Client: The target is a CtsR family transcriptional regulator from Eubacteriales.

Target sequence: MRLSDIITEMILKLIDESDQNVAEIQRNELAAMIGCVPSQINYVLTSRFTPEHGFKVESRRGGGGYIRITKITMDRSNALMHIINSVGSSIDSASARVLIENIQERELVCEEAAEVMKAALSNNSFKDIPVNVRDQVRAAMLKQMLVSQL

Starting binder: DIERLARSAIKQYKKIKKGGMNPTQIRLLIILMEILIKILESEKDSKDPEQRRFLRIMKIILEILKERLRESQ

Consultant: All the structures and binding outcomes here are computed predictions, not measurements.

Client: With that binder as the baseline, the first candidate is Q12L/E34Y. Its Q12 hydrogen-bonds to the backbone of target A32 and rests against M33, while its E34 has no steady partner.

Consultant: Predicted binding is much weaker. Binder L12 keeps target M33 and Y34 reaches K13, but binder I16 and L28 lose M33. Leucine's side chain cannot make the hydrogen bond, which may contribute. The baseline stays.

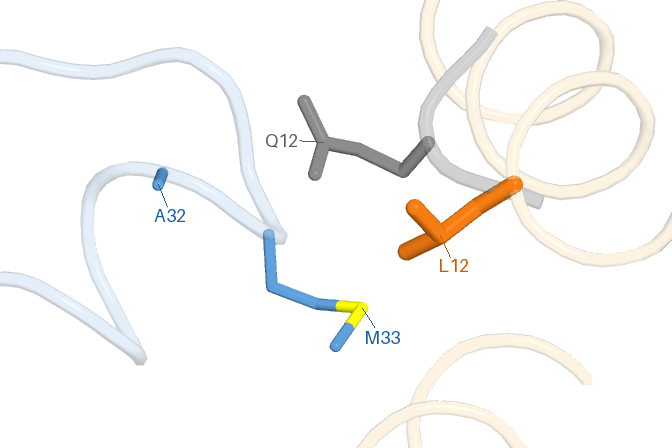
Q12L beside target A32 and M33, with the old side chain gray, the new one orange and target residues blue. Only one of the repeated predictions is pictured each time, with dashes for its possible hydrogen bonds; the text goes by what most predictions agree on, which may be fewer bonds.

Client: What about L28F/L32W? In the binder's second helix, L28 touches target L14, E29 and M33, and L32 touches M10 and M33.

Consultant: This candidate is less likely to bind, by the model. F28 meets target M10 and L14, and W32 meets I6, M10 and I34. Both leave M33, so the larger rings may fit this nonpolar patch awkwardly together.

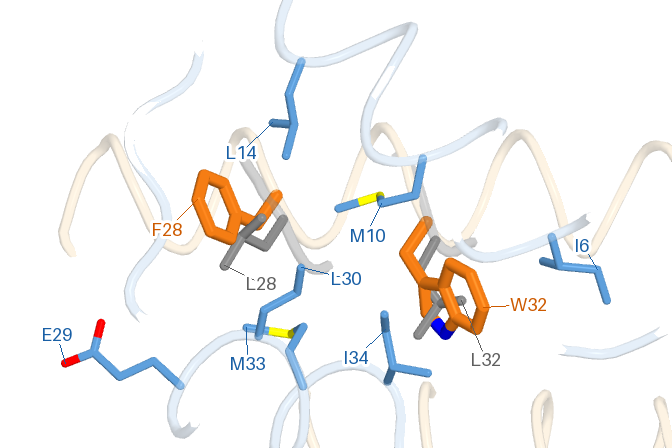
L28F/L32W with target I6, M10, L14, M33 and I34.

Client: And L32I/I35Q? Next to L32, binder I35 lies against target I6, E9 and M10.

Consultant: The model makes binding far less likely. I32 keeps the leucine's partners and adds target I34, but Q35 retains only M10, and binder R27 loses its salt bridge to target E17. I suspect the polar amide covers the helix poorly.

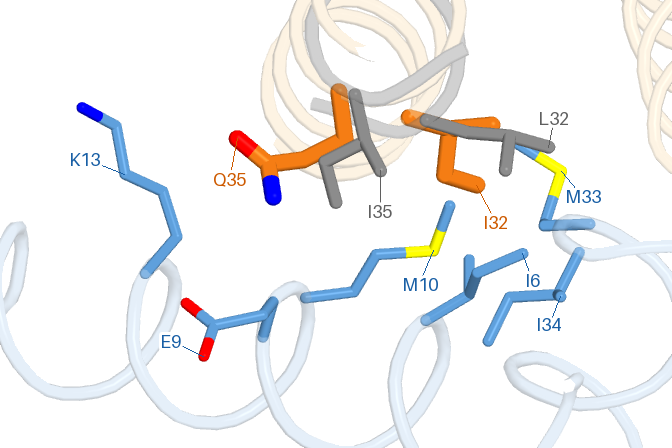
L32I/I35Q among target I6, E9, M10, M33 and I34.

Client: How does T24K/I35R fare? Binder T24 only grazes target E29, and I35 again gives up its place by I6, E9 and M10.

Consultant: Predicted binding weakens sharply. K24 hydrogen-bonds to the backbone of target E24, and R35 forms a salt bridge with E9 but leaves I6 and M10. The new polar bonds apparently cannot repay the lost hydrophobic contact.

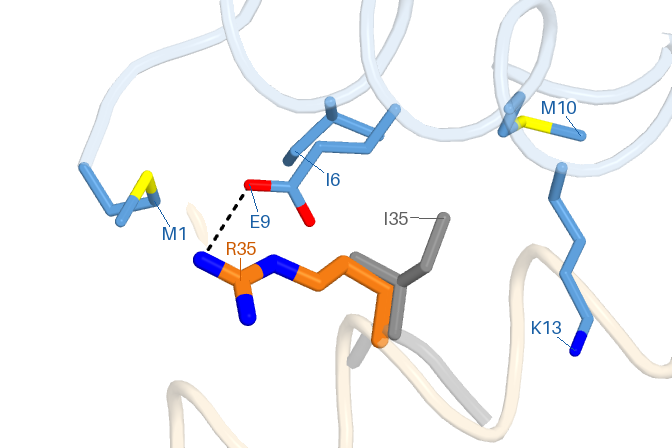
I35R near target I6, E9 and M10.

Client: Then L5M/L32V? L5, in the binder's first helix, touches target L3, and L32 sits on M10 and M33.

Consultant: Predicted binding is about the same. M5 shifts to target I6, while V32 holds M10 and M33 and adds I34. Hydrogen bonds elsewhere are both lost and gained. A smaller nonpolar residue seems acceptable at 32, but the baseline stands.

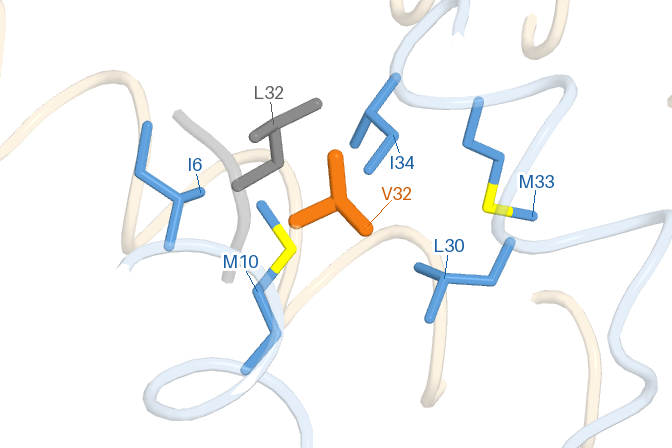
L32V with target M10, M33 and I34.

Client: What of L28F/L32R, replacing the two binder leucines that share target M33?

Consultant: It is far less likely to bind, by the model, and no reliable bound arrangement emerges. Burying arginine's charge between methionines is a plausible cost, though F28 also appeared in an earlier setback.

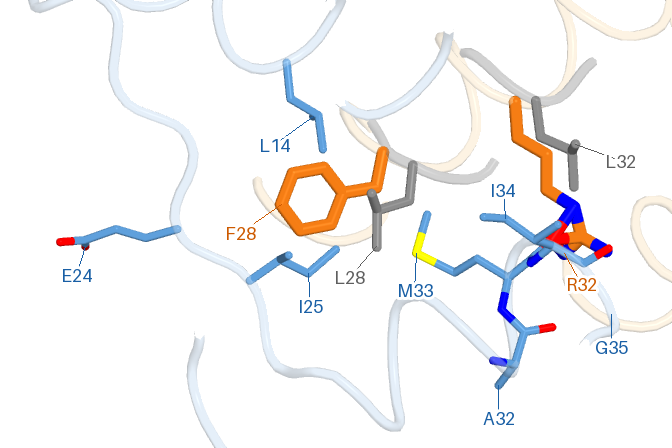
L28F/L32R with target L14, A32, M33 and I34.

Client: Next is I2L/Q25M. Binder I2 brushes target M1 and I6, and Q25 brushes E29 and M33.

Consultant: There is little change in predicted binding, so neither is kept. M25 settles against target E29 and M33, while L2 has no lasting partner. Binder I16 slips off M33 and I39 off I6, perhaps cancelling any gain.

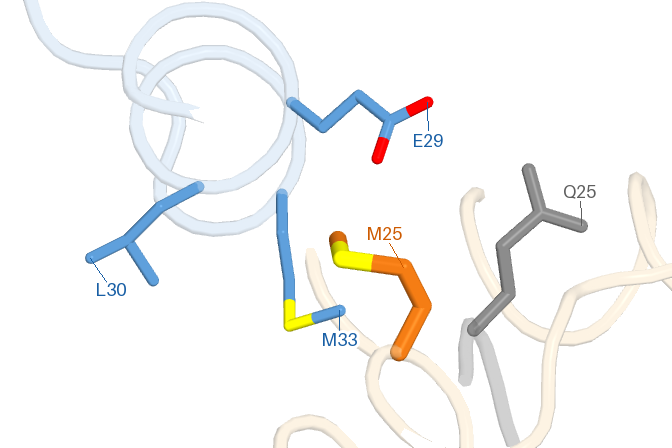
Q25M beside target E29, L30 and M33.

Client: And A9S/L28M? Binder A9 makes no steady contact, while L28 meets target L14, E29 and M33.

Consultant: Predicted binding is stronger, and this becomes the baseline. M28 lies against target M10, E29, L30 and M33; S9 still has no steady partner. Flexible methionine may follow the nonpolar surface better, although the two replacements are not separated. The gain comes despite losing the bridge from binder R27 to target E17.

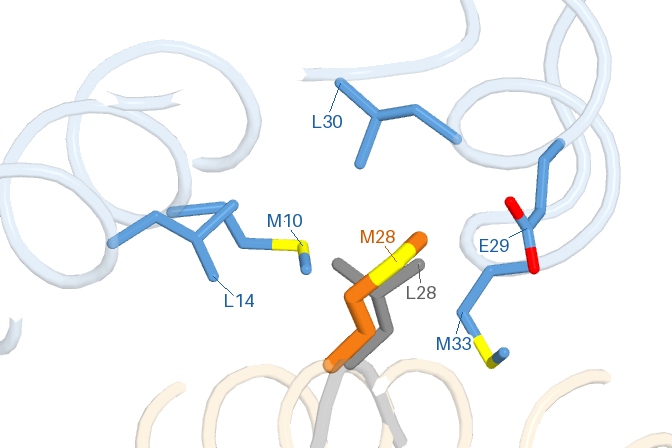
L28M among target M10, L14, E29, L30 and M33.

Client: What happens with L32Y/I35Y? In this baseline, L32 touches target M10, M33 and I34, and I35 touches I6, E9 and M10.

Consultant: Binding becomes much less likely, by the model, which cannot place the binder with confidence. Two bulky rings with hydroxyl groups, one helical turn apart, may be too much around target M10.

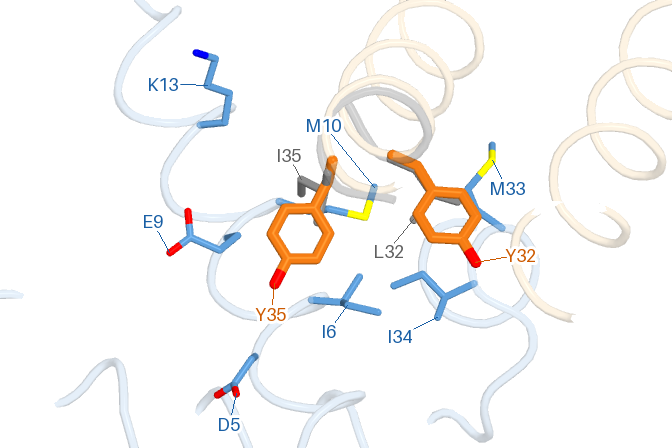
L32Y/I35Y near target I6, E9, M10, M33 and I34.

Client: Consider I2W/I35R. Binder I2 now has no steady contact, and I35 still covers target I6, E9 and M10.

Consultant: The prediction is for much weaker binding. W2 just skims target M1. R35 again trades I6 and M10 for a salt bridge to E9, and binder L32 loses its contacts too. Two setbacks sharing I35R make it the likelier cause.

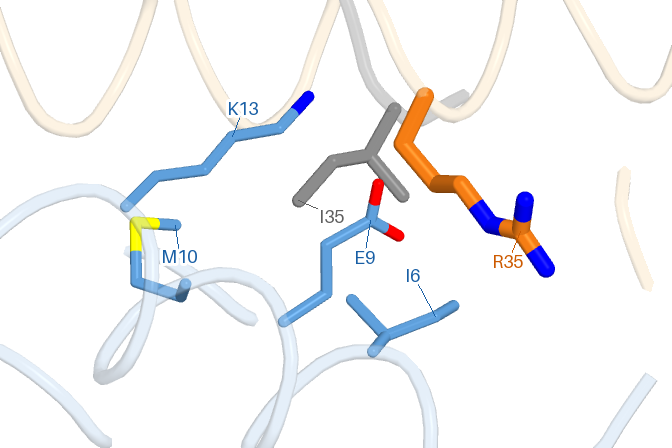
I35R with target I6, E9, M10 and K13.

Client: How about Q12F/K38R? Binder Q12 bonds to the backbone of target A32 and touches M33, and K38 scarcely reaches E9.

Consultant: This one is more likely to bind, by the model, and is the new baseline. F12 spreads over target E29, A32 and M33, while R38 forms a salt bridge with E9 despite the nearby positive K13. Binder S8 gains hydrogen bonds to the backbone of target A32 and G35. The broad ring, the charge pair or both could be responsible; notably, E9 is engaged with binder I35 intact.

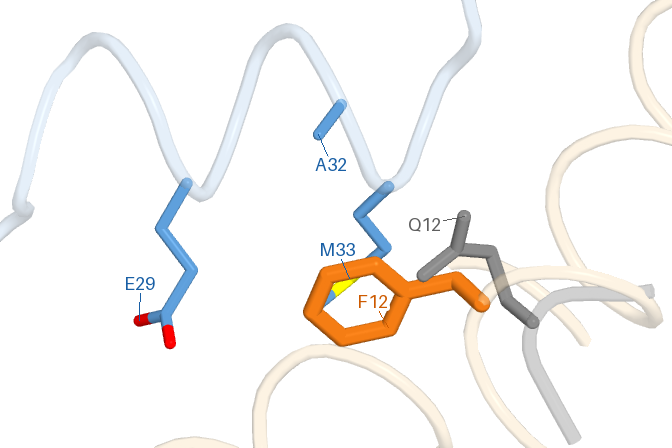
Q12F against target E29, A32 and M33.

Client: And M21F/I39E? M21 sits in a binder loop without a steady partner, and I39 touches target M1 and I6.

Consultant: Predicted binding hardly moves, and the baseline holds. F21 finds no partner either, while E39 keeps target M1 but drops I6. Position 39 probably lies near enough to the interface's edge to tolerate a charge.

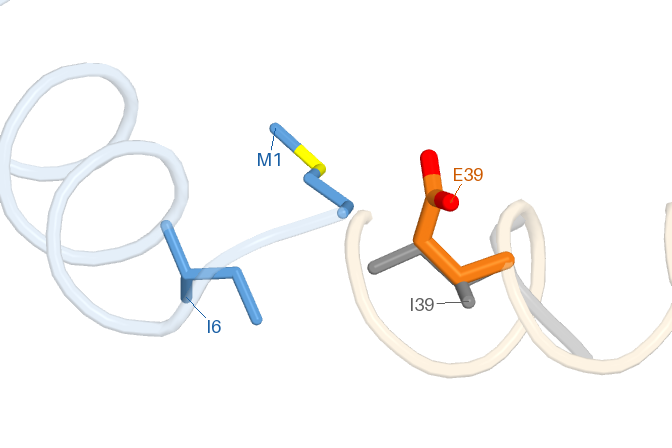
I39E beside target M1 and I6.

Client: What about L29M/L36P? Binder L29 rests on target M33, and L36 lightly touches I6.

Consultant: By the model, it is far less likely to bind, with no dependable pose to inspect. Proline lacks the backbone hydrogen a helix needs, so P36 may distort the binder's second helix. That leaves L29M hard to judge.

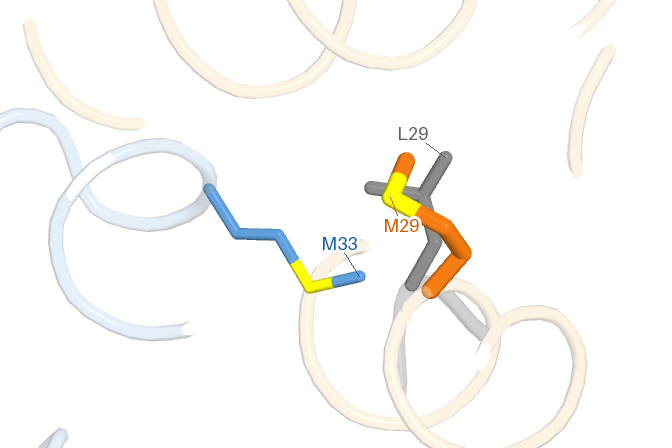
L29M with target M33.

Client: Then F12A/R38L? Binder F12 covers target E29, A32 and M33, and R38 pairs with E9.

Consultant: Predicted binding falls steeply. Binder A12 reaches only target M33, L38 has no steady contact, and S8 loses its bond to target A32. This supports the value of F12 and R38 together, without showing which matters more.

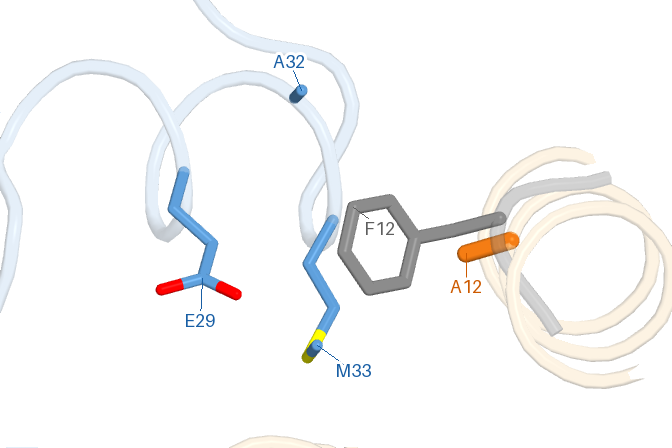
F12A near target E29, A32 and M33.

Client: How does R4Y/I31Y do? Binder R4 hydrogen-bonds to the backbone of target G35, and I31 nestles against M10, K13 and L14.

Consultant: Much weaker binding is predicted. Y4 preserves the bond to target G35, while Y31 touches K13, L14 and E17 but leaves M10. I infer that the ring fits less well than compact isoleucine, though Y4 may share the blame.

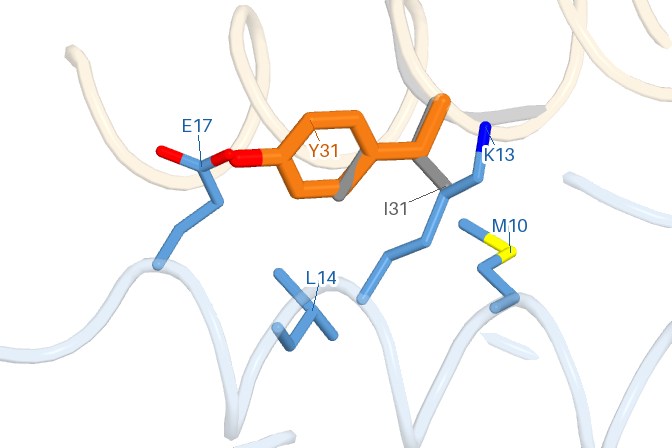
I31Y among target M10, K13, L14 and E17.

Client: And Q25E/L32F? Binder Q25 now touches and hydrogen-bonds to target E29, and L32 meets M10, M33 and I34.

Consultant: It is about as likely to bind as the baseline, by the model, and is not kept. F32 retains the leucine's partners and adds target I6, while E25 puts a negative charge beside E29. Extra contact may offset repulsion, or both replacements may be nearly neutral.

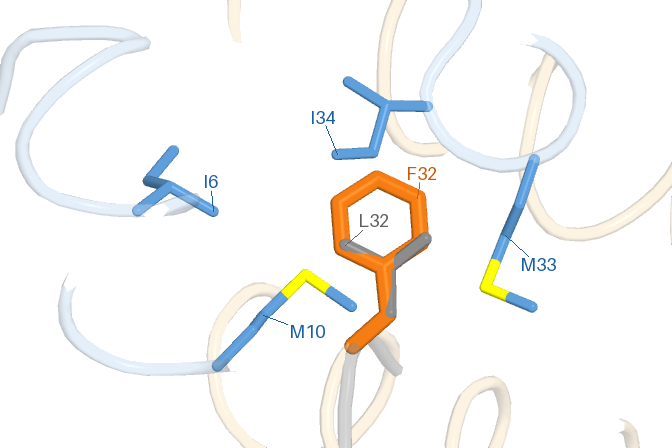
L32F with target I6, M10, M33 and I34.

Client: Which design is best overall?

Consultant: The one carrying A9S/Q12F/L28M/K38R. Its predicted binding is stronger than the starting binder's, and its interface is modelled with confidence.

Final binder: DIERLARSSIKFYKKIKKGGMNPTQIRMLIILMEILIRILESEKDSKDPEQRRFLRIMKIILEILKERLRESQ

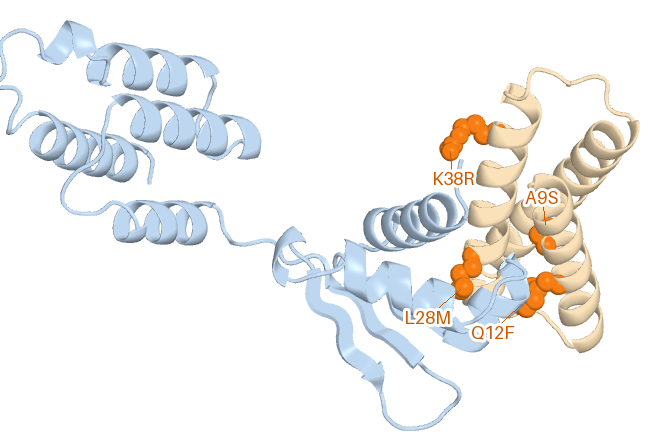
The final complex, with the target pale blue, the binder pale orange and side chains that differ from the start as orange spheres.

Client: So what does this target want from a binder?

Consultant: The predictions favor a hydrophobic face on the binder's second helix, covering target I6, M10, L14, L30, M33 and I34. That means methionine at 28, leucine at 29, isoleucines at 31 and 35, and a nonpolar residue at 32, where leucine, valine and phenylalanine all appear acceptable.

Around that core, they favor phenylalanine at binder 12 over target A32 and M33, together with arginine at 38 pairing with target E9. Binder R4 and S8 add hydrogen bonds to the target backbone around G35, while binder positions 2, 21, 25 and 39 look more forgiving.

They disfavor polar or charged residues at binder 35, arginine at 32, tyrosine in the core, paired rings at 28 and 32, and proline within the second helix. Since every replacement came with another, these single-position preferences remain inferences. The recurring pattern is to keep target M10 and M33 covered and place charge pairs at the rim.